User: What surface of the target, a phage gp6-like head-tail connector protein, does this antibody Fv cover?

Target sequence: MTAPVSLTEAKLFLRVEHEAEDGLIQTLIDAARARVEGEVGLCLTSTSPAPLRLAVMMLVMRAYERGDGEMSAAPVEGWIAPYRVVRL

Starting Fv: VH: EVQLVQSGAEVKKPGSSVKVSCKASGGSIIKYLISWVRQAPGQGLEWMGVIFRILRLENYAQKFQGRVTITADESTSTAYMELSSLRSEDTAVYYCARSDLSKKSLLSAAYWGQGTLVTVSS VL: NFMLTQPHSVSESPGKTVTISCTRSSGSIGINGVQWYQQRPGSAPTTVIYDNDKRFSGVPDRFSGSIDSSSNSASLTISGLKTEDEADYYCQSTDIKGIDVVFGGGTKLTVL

Backbone model:
């Protein structure tokens, strides 16, 4: 099962060319995935719908740039709402 | 400052294809949403599709599904839009637009290309 | 899918304030961001408002965007109207489920 956003993809987007933050960035990817999965009620993979994969990337970027690791889904609500599974 | 420079005007016959280029000066295109938008003479703006190269994501407006292909080449910092099976109603100015992923919408472009007129005539 | 409806034209005198409306047919306006574009004749569009109410750098603060949830509409407001503001204005938003971008039909602003 492949992640919706890989470490390599996230590093390219964030323009991180070194390995010193790989652990941090991977943790942010895992947290962003878990947040979006919790909001929509679906497991996410590399074949998930494009808006959900973009939402994960957006959350990683926001958490990385802020430096606090906070994973509010509010900035991506418009991206994920159509995919929400009710009562799950 | 980034500029999006598009290829020149083209005259095409019905049934043929056109490939319009959009080169970003001084920057990468792979970490941005690159959209293509067209405007027929006297008409409004019409979105055709988007590419986000990093995640290998391409999405096309339903109207153009099967006729449009959007690609990007990082080595030349150039995006392309190819429209096949051209008809007279495809006569329009074609624009590329670059949007930052941090926005709420698929298209919230800070930068627009100058436009490329494609004329389809028999 | 959804539609964005704009008036075909509006006009107003220099120095006055004009508001251009943009009504969304289904789904809540503003959730996926509303953009406003200015297009002068013969020119490419330029973005004046993004994400409902934010201006790009270099856009005069007399341009403002707003959302009205009760009428399910967005508005572009131009105060201190100048003759150079004469242009076509388009609103735009996204249908995330269909991965689609929708433009309003455009509004021609005439400055008399």
């Amino acid at each position: 099962m492949t992640a919706p956003v890989s470490l390599t993809e996230a590093k390219l987007f964030l323009r991180v060319e070194h390995e010193a933050e790989d652990g941090l960035i991977q943790t942010l990817i895992d947290a962003a995935r878990a947040r979006v999965e919790g909001e929509v009620g679906l497991c996410l993979t590399s074949t998930s719908p494009a808006p959900l994969r973009l939402a994960v990337m957006m959350l990683v970027m926001r958490a990385y740039e802020r430096g606090d690791g906070e994973m509010s889904a509010a900035p991506v609500e418009g991206w994920i709402a159509p995919y929400r599974v009710v009562r799950l | 400052e980034v500029q999006l420079v598009q290829s020149g005007a083209e005259v095409k016959k019905p049934g043929s294809s056109v490939k319009v280029s959009c080169k970003a000066s001084g920057g990468s295109i792979i970490k941005y949403l690159i959209s293509w938008v067209r405007q027929a003479p006297g008409q409004g703006l019409e979105w055709m599709g988007v590419i986000f190269r990093i995640l290998r994501l391409e999405n096309y407006a339903q109207k153009f599904q099967g006729r449009v292909t959007i690609t990007a080449d990082e080595s030349t910092s150039t995006a392309y839009m190819e429209l096949s099976s051209l008809r007279s109603e495809d006569t329009a100015v074609y624009y590329c637009a670059r949007s930052d992923l941090s926005k709420k919408s698929l298209l919230s472009a800070a930068y627009w290309g100058q436009g490329t007129l494609v004329t389809v005539s028999s | 899918n959804f539609m964005l409806t704009q008036p075909h034209s509006v006009s107003e005198s220099p120095g006055k304030t004009v508001t251009i409306s943009c009504t969304r047919s289904s789904g809540s306006i503003g959730i996926n961001g509303v953009q406003w574009y200015q297009q002068r004749p013969g020119s490419a569009p330029t973005t004046v408002i993004y994400d409902n109410d934010k201006r790009f750098s270099g856009v005069p603060d007399r341009f403002s965007g707003s959302i009205d949830s009760s009428s399910n509409s967005a508005s572009l407001t131009i105060s201190g109207l100048k003759t150079e503001d004469e242009a076509d204005y388009y609103c735009q938003s996204t249908d995330i489920k269909g991965i689609d971008v929708v433009f309003g039909g455009g509004t021609k602003l005439t400055v008399l």

Advisor: It covers a mostly helical, largely nonpolar patch that includes Phe13, Leu54, Met57, Met58, Trp79 and Pro82, along with the charged Glu9, Arg15 and Arg53. Target residues carry no prefix, while H: and L: mark the binder's heavy and light chains, each numbered sequentially. All structures and binding effects here are inferred by computation, not observed.

User: What does glycine in place of H:Ser105, in CDR-H3, do?

Advisor: It comes out behind the starting design in the prediction. The serine only grazes Trp79, and the variant cannot be placed reliably, so contacts explain little. Glycine may make the loop too flexible.

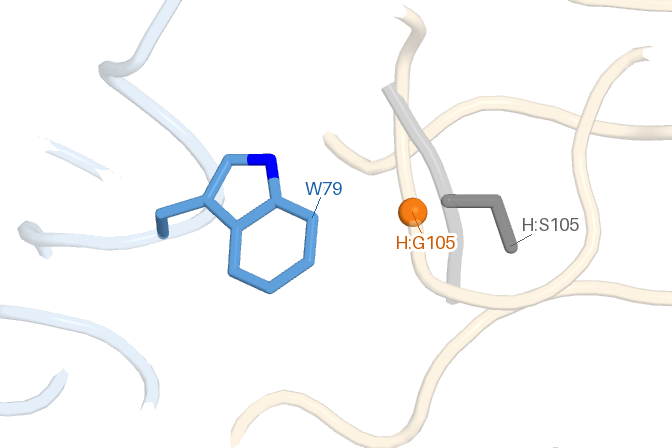
Glycine in place of H:Ser105 near Trp79, overlaid on the earlier pose, with the old residue gray, the new orange and the target blue. Only one of the repeated predictions is pictured each time, with dashes for its possible hydrogen bonds; a bond that most other predictions lack is treated as absent in the text.

User: And valine in place of H:Phe52, in CDR-H2?

Advisor: The calculation disfavors it. The phenylalanine ring rests against Phe13 and Leu54, whereas the valine variant has no dependable pose. A short, branched side chain probably cannot span those two residues.

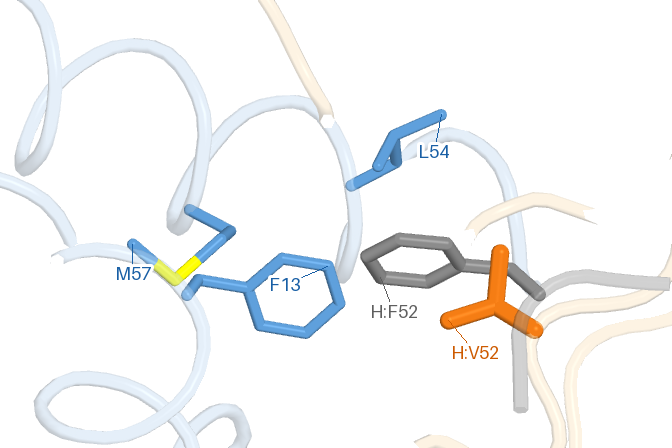
Valine in place of H:Phe52, with target Phe13, Leu54 and Met57.

User: How does phenylalanine in place of L:Ile96, in CDR-L3, fare?

Advisor: It underperforms in silico. Isoleucine lies against Pro82, and the larger, rigid ring may fit that space poorly, though the variant's placement is too uncertain to tell.

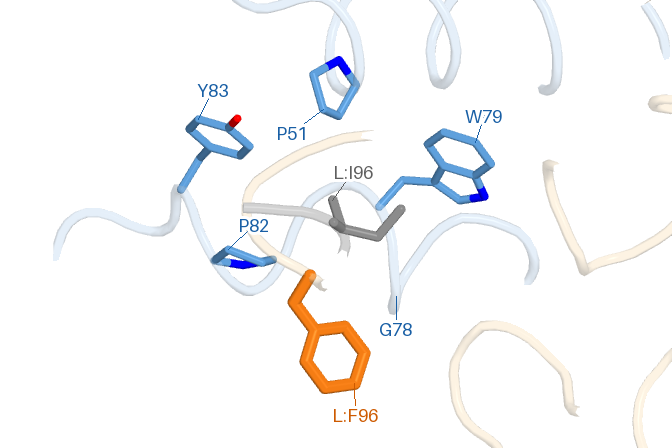
Phenylalanine in place of L:Ile96, overlaid on the earlier pose near target Pro51, Trp79 and Pro82.

User: What about leucine in place of H:Phe52?

Advisor: This variant is expected to be a weaker binder. No trustworthy pose emerges to show whether it still reaches Phe13 and Leu54. Leucine is nonpolar and longer than valine, which suggests that the ring's flat shape or size matters too.

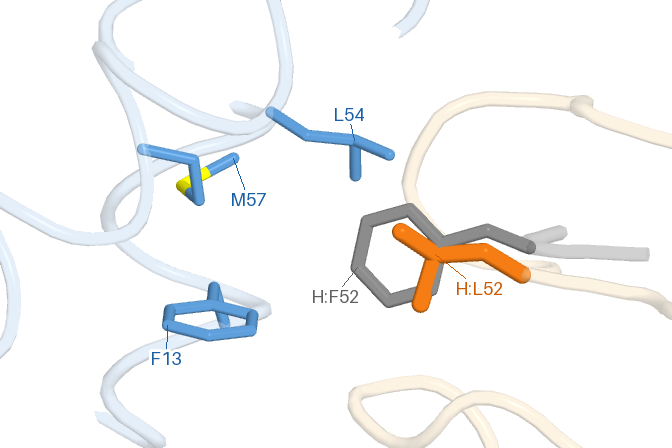
Leucine in place of H:Phe52, beside target Phe13, Leu54 and Met57.

User: Elsewhere in CDR-H2, what comes of glutamine in place of H:Leu57?

Advisor: The predicted effect is negative. Leucine covers Ala50 and Leu54, while the glutamine variant's contacts are uncertain. Neither target side chain can hydrogen bond to an amide, so burying one there is probably costly.

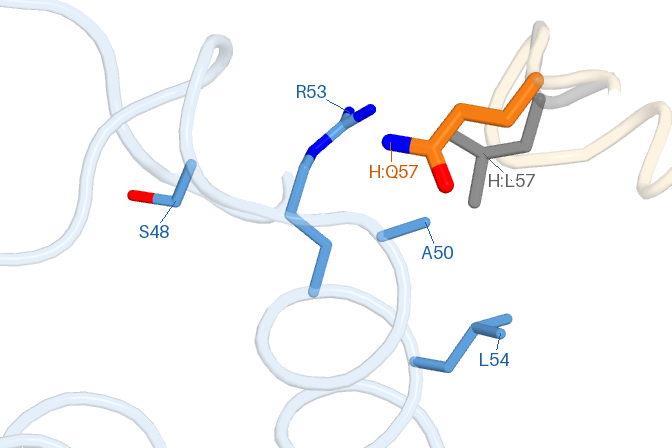
Glutamine in place of H:Leu57, overlaid on the earlier pose near target Ala50, Arg53 and Leu54.

User: And isoleucine in place of H:Leu57?

Advisor: It comes out ahead in the prediction and enters the parent sequence, the best design so far, on which each trial builds. Isoleucine touches Ala50 and Leu54 just as leucine does, so the contacts do not explain the gain. Branching closer to the backbone may give a snugger nonpolar fit.

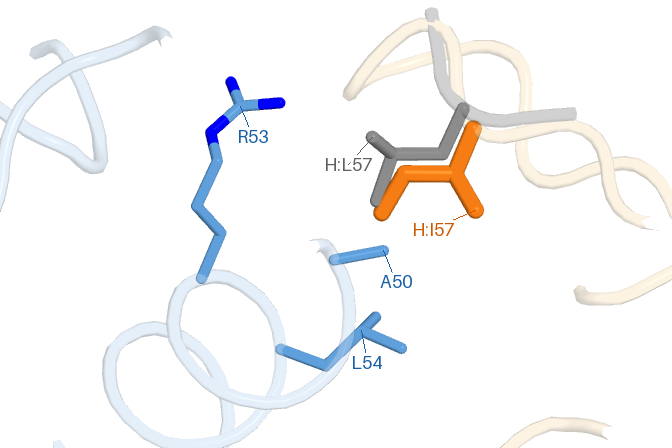
Isoleucine in place of H:Leu57, with target Ala50, Arg53 and Leu54.

User: What happens with methionine in place of H:Phe52?

Advisor: It falls behind the parent sequence in silico. The ring's packing against Phe13 and Leu54 gives way to an uncertain pose. With valine, leucine and methionine all disfavored, the likely preference is for a broad aromatic face.

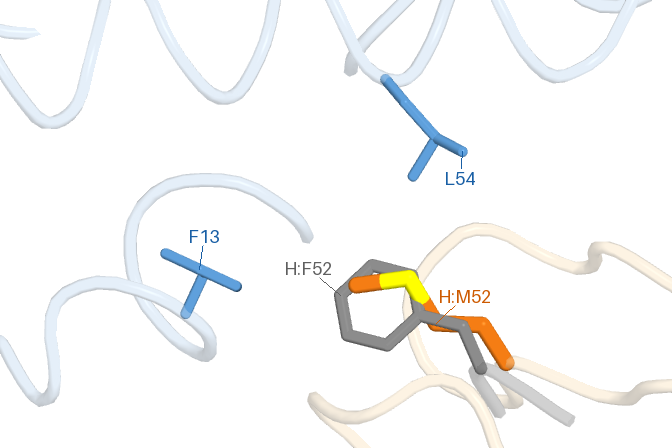
Methionine in place of H:Phe52, next to target Phe13 and Leu54.

User: How about aspartate in place of H:Leu55, in the same loop?

Advisor: The calculation strongly disfavors it. In the parent sequence, leucine nestles among Glu9, Arg53, Leu54 and Met57 and makes a backbone hydrogen bond to Arg53. The variant cannot be positioned with confidence. Aspartate probably sacrifices nonpolar packing and brings a negative charge near Glu9, costs that nearby Arg53 apparently cannot offset.

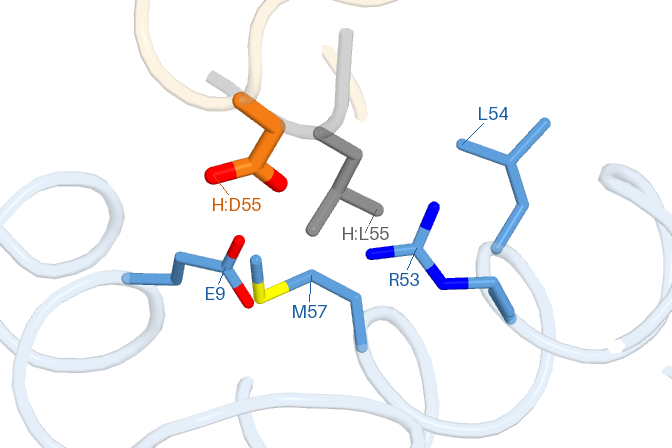
Aspartate in place of H:Leu55, overlaid on the earlier pose among target Glu9, Arg53, Leu54 and Met57.

User: In CDR-H3, what does valine in place of H:Leu101 do?

Advisor: It is expected to be a much weaker binder. Leucine only brushes Met58 in the current parent's model, and the variant has no reliable pose, so the size of the drop is unexplained. In the starting model, however, this leucine meets Phe13, Leu54 and Met58, a surface that valine may be too short to reach.

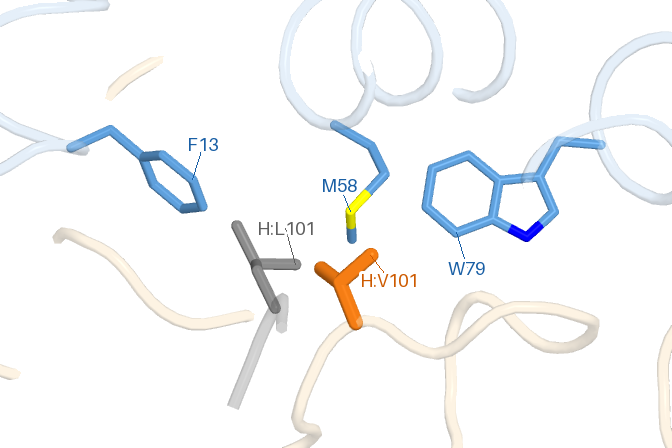
Valine in place of H:Leu101, with target Phe13, Met58 and Trp79.

User: And glutamate in place of H:Lys104, further along that loop?

Advisor: The predicted effect is large and positive, and the substitution joins H:Ile57 in the parent sequence. Lysine makes only glancing contact with Trp79, whereas glutamate lies against Pro75 and forms a backbone hydrogen bond to Trp79. Lysine has that bond in the starting model, so it is not unique to glutamate. The added packing or the reversed charge may help seat the loop.

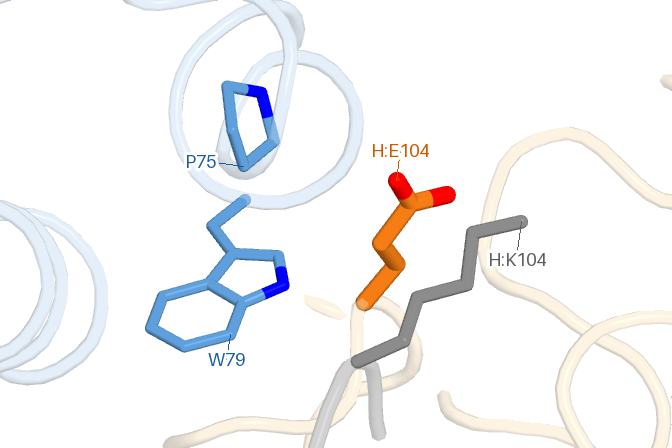
Glutamate in place of H:Lys104, beside target Pro75 and Trp79.

User: What about aspartate in place of that H:Glu104?

Advisor: It comes out far behind in the prediction. The Pro75 packing and Trp79 hydrogen bond dwindle to faint touches. H:Leu106 also loses Leu54, although H:Arg56 moves away from the like-charged Arg53. Aspartate keeps the charge but is one methylene shorter, so negative charge alone seems insufficient and reach probably matters.

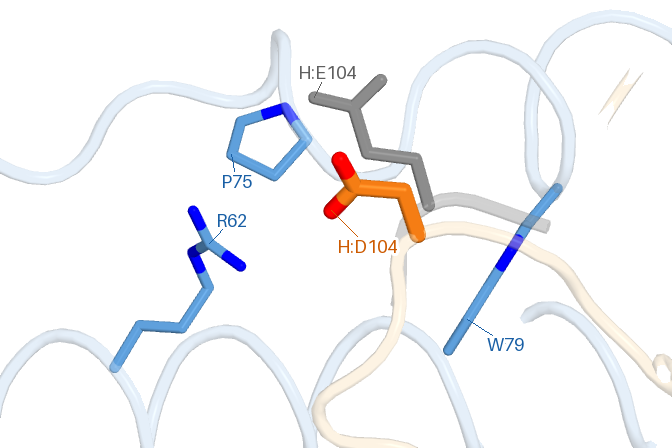
Aspartate in place of H:Glu104, with target Arg62, Pro75 and Trp79.

User: How does the trial of isoleucine in place of H:Ser102, also in CDR-H3, turn out?

Advisor: It is disfavored by the calculation. Both side chains merely skim Met58 and Met61. Meanwhile, H:Leu101 loses its packing against Leu54 and Trp79, and H:Glu104 loses its backbone hydrogen bond. The bulkier, branched residue may shift the loop without adding useful contact.

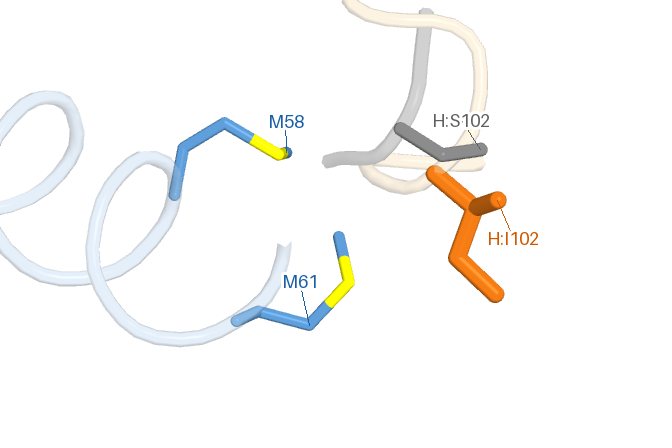
Isoleucine in place of H:Ser102, near target Met58 and Met61.

User: In CDR-L3, what follows from methionine in place of L:Lys97?

Advisor: It underperforms by a wide margin in silico. Methionine keeps lysine's backbone hydrogen bond to Tyr83 and adds packing against Pro82 and Tyr83, while H:Leu106 loses Leu54. These changes do not readily explain so large a drop. Lysine's charge or its ease in water may matter here.

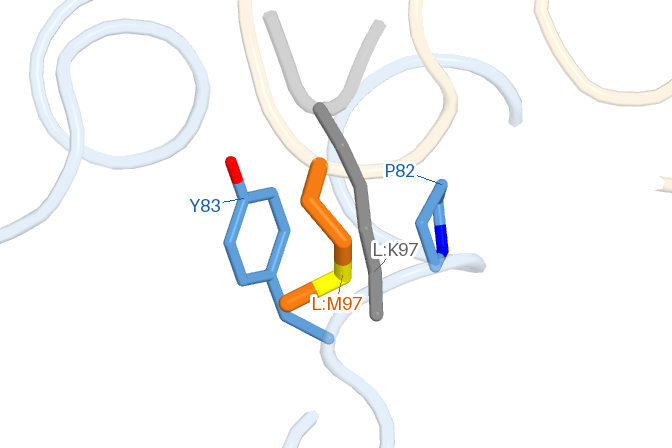
Methionine in place of L:Lys97, beside target Pro82 and Tyr83.

User: And isoleucine in place of H:Leu106, in CDR-H3?

Advisor: The predicted effect is strongly negative. Leucine reaches Pro51, Leu54 and Trp79, but isoleucine retains only Trp79, and H:Leu101 also comes away from Leu54 and Trp79. Moving the branch toward the backbone seems to disturb how both residues settle on the target.

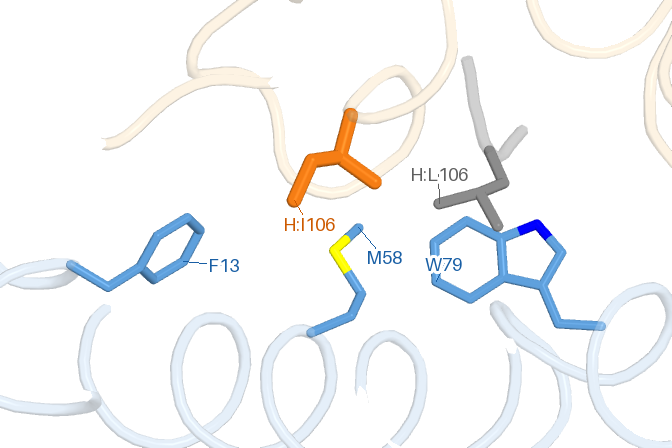
Isoleucine in place of H:Leu106, with the old binder overlaid on the new pose and target Phe13, Met58 and Trp79 drawn.

User: What does phenylalanine in place of L:Ile99, in CDR-L3, do?

Advisor: It far outperforms the parent sequence in silico and is kept. Isoleucine scarcely reaches Ala50 and Leu54, whereas the ring presses against both and against Pro51, plausibly filling spare room. Elsewhere, H:Lys31 gains packing with Arg15, H:Leu33 and H:Leu106 lose Leu54, and L:Lys97 loses its hydrogen bond to Tyr83. Losing the contact between H:Leu106 and Leu54 is therefore not always decisive, perhaps because the ring now covers that residue.

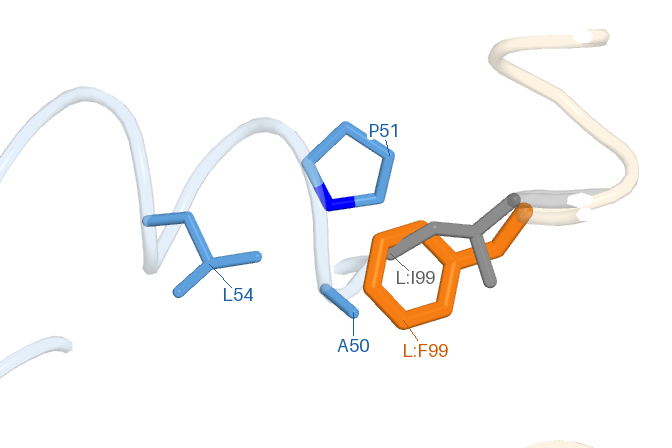
Phenylalanine in place of L:Ile99, with target Ala50, Pro51 and Leu54.

User: Which design ranks highest overall?

Advisor: The one combining H:Ile57, H:Glu104 and L:Phe99. It comes out far ahead of the start in the prediction, and its interface is modelled with confidence.

Its sequence: VH: EVQLVQSGAEVKKPGSSVKVSCKASGGSIIKYLISWVRQAPGQGLEWMGVIFRILRIENYAQKFQGRVTITADESTSTAYMELSSLRSEDTAVYYCARSDLSKESLLSAAYWGQGTLVTVSS VL: NFMLTQPHSVSESPGKTVTISCTRSSGSIGINGVQWYQQRPGSAPTTVIYDNDKRFSGVPDRFSGSIDSSSNSASLTISGLKTEDEADYYCQSTDIKGFDVVFGGGTKLTVL

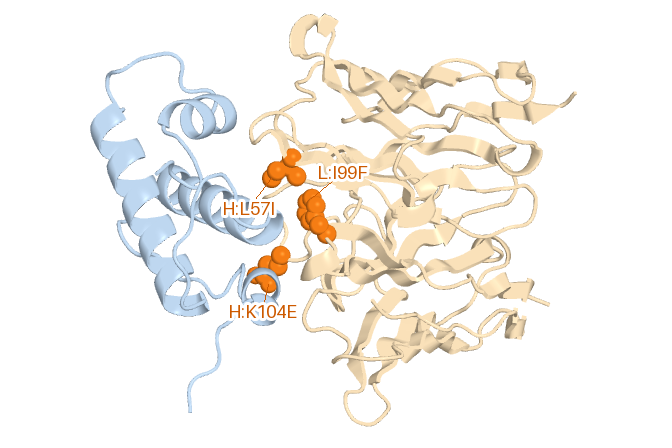
The whole final complex, with the target pale blue, the binder pale orange and side chains that differ from the start as orange spheres.

User: So what does this target want from a binder?

Advisor: The predictions favor closely fitted nonpolar side chains around Leu54. In CDR-H2, that means an aromatic ring at H:Phe52 spanning Phe13 and Leu54, leucine at H:Leu55 reaching Met57, and isoleucine at H:Ile57 over Ala50. From the light chain, they favor the ring of L:Phe99 across Ala50, Pro51 and Leu54. H:Lys31 and H:Ile54 also cover Phe13, though no substitution tests them.

Around Trp79, the calculation prefers leucine's reach and shape at H:Leu101 and H:Leu106, together with H:Glu104, which lies against Pro75 and makes the backbone hydrogen bond. Beside Pro82, it favors keeping L:Ile96 and L:Lys97.

The predictions argue against polar or charged groups in the nonpolar contacts of H:Leu55 and H:Ile57, against shortening H:Leu101 or H:Glu104, and against isoleucine in place of H:Ser102 or glycine in place of H:Ser105. Nor do they reward nonpolar character everywhere: phenylalanine and isoleucine each help at one position and hurt at another, so the favored side chain is the one whose length and shape suit its own part of the surface.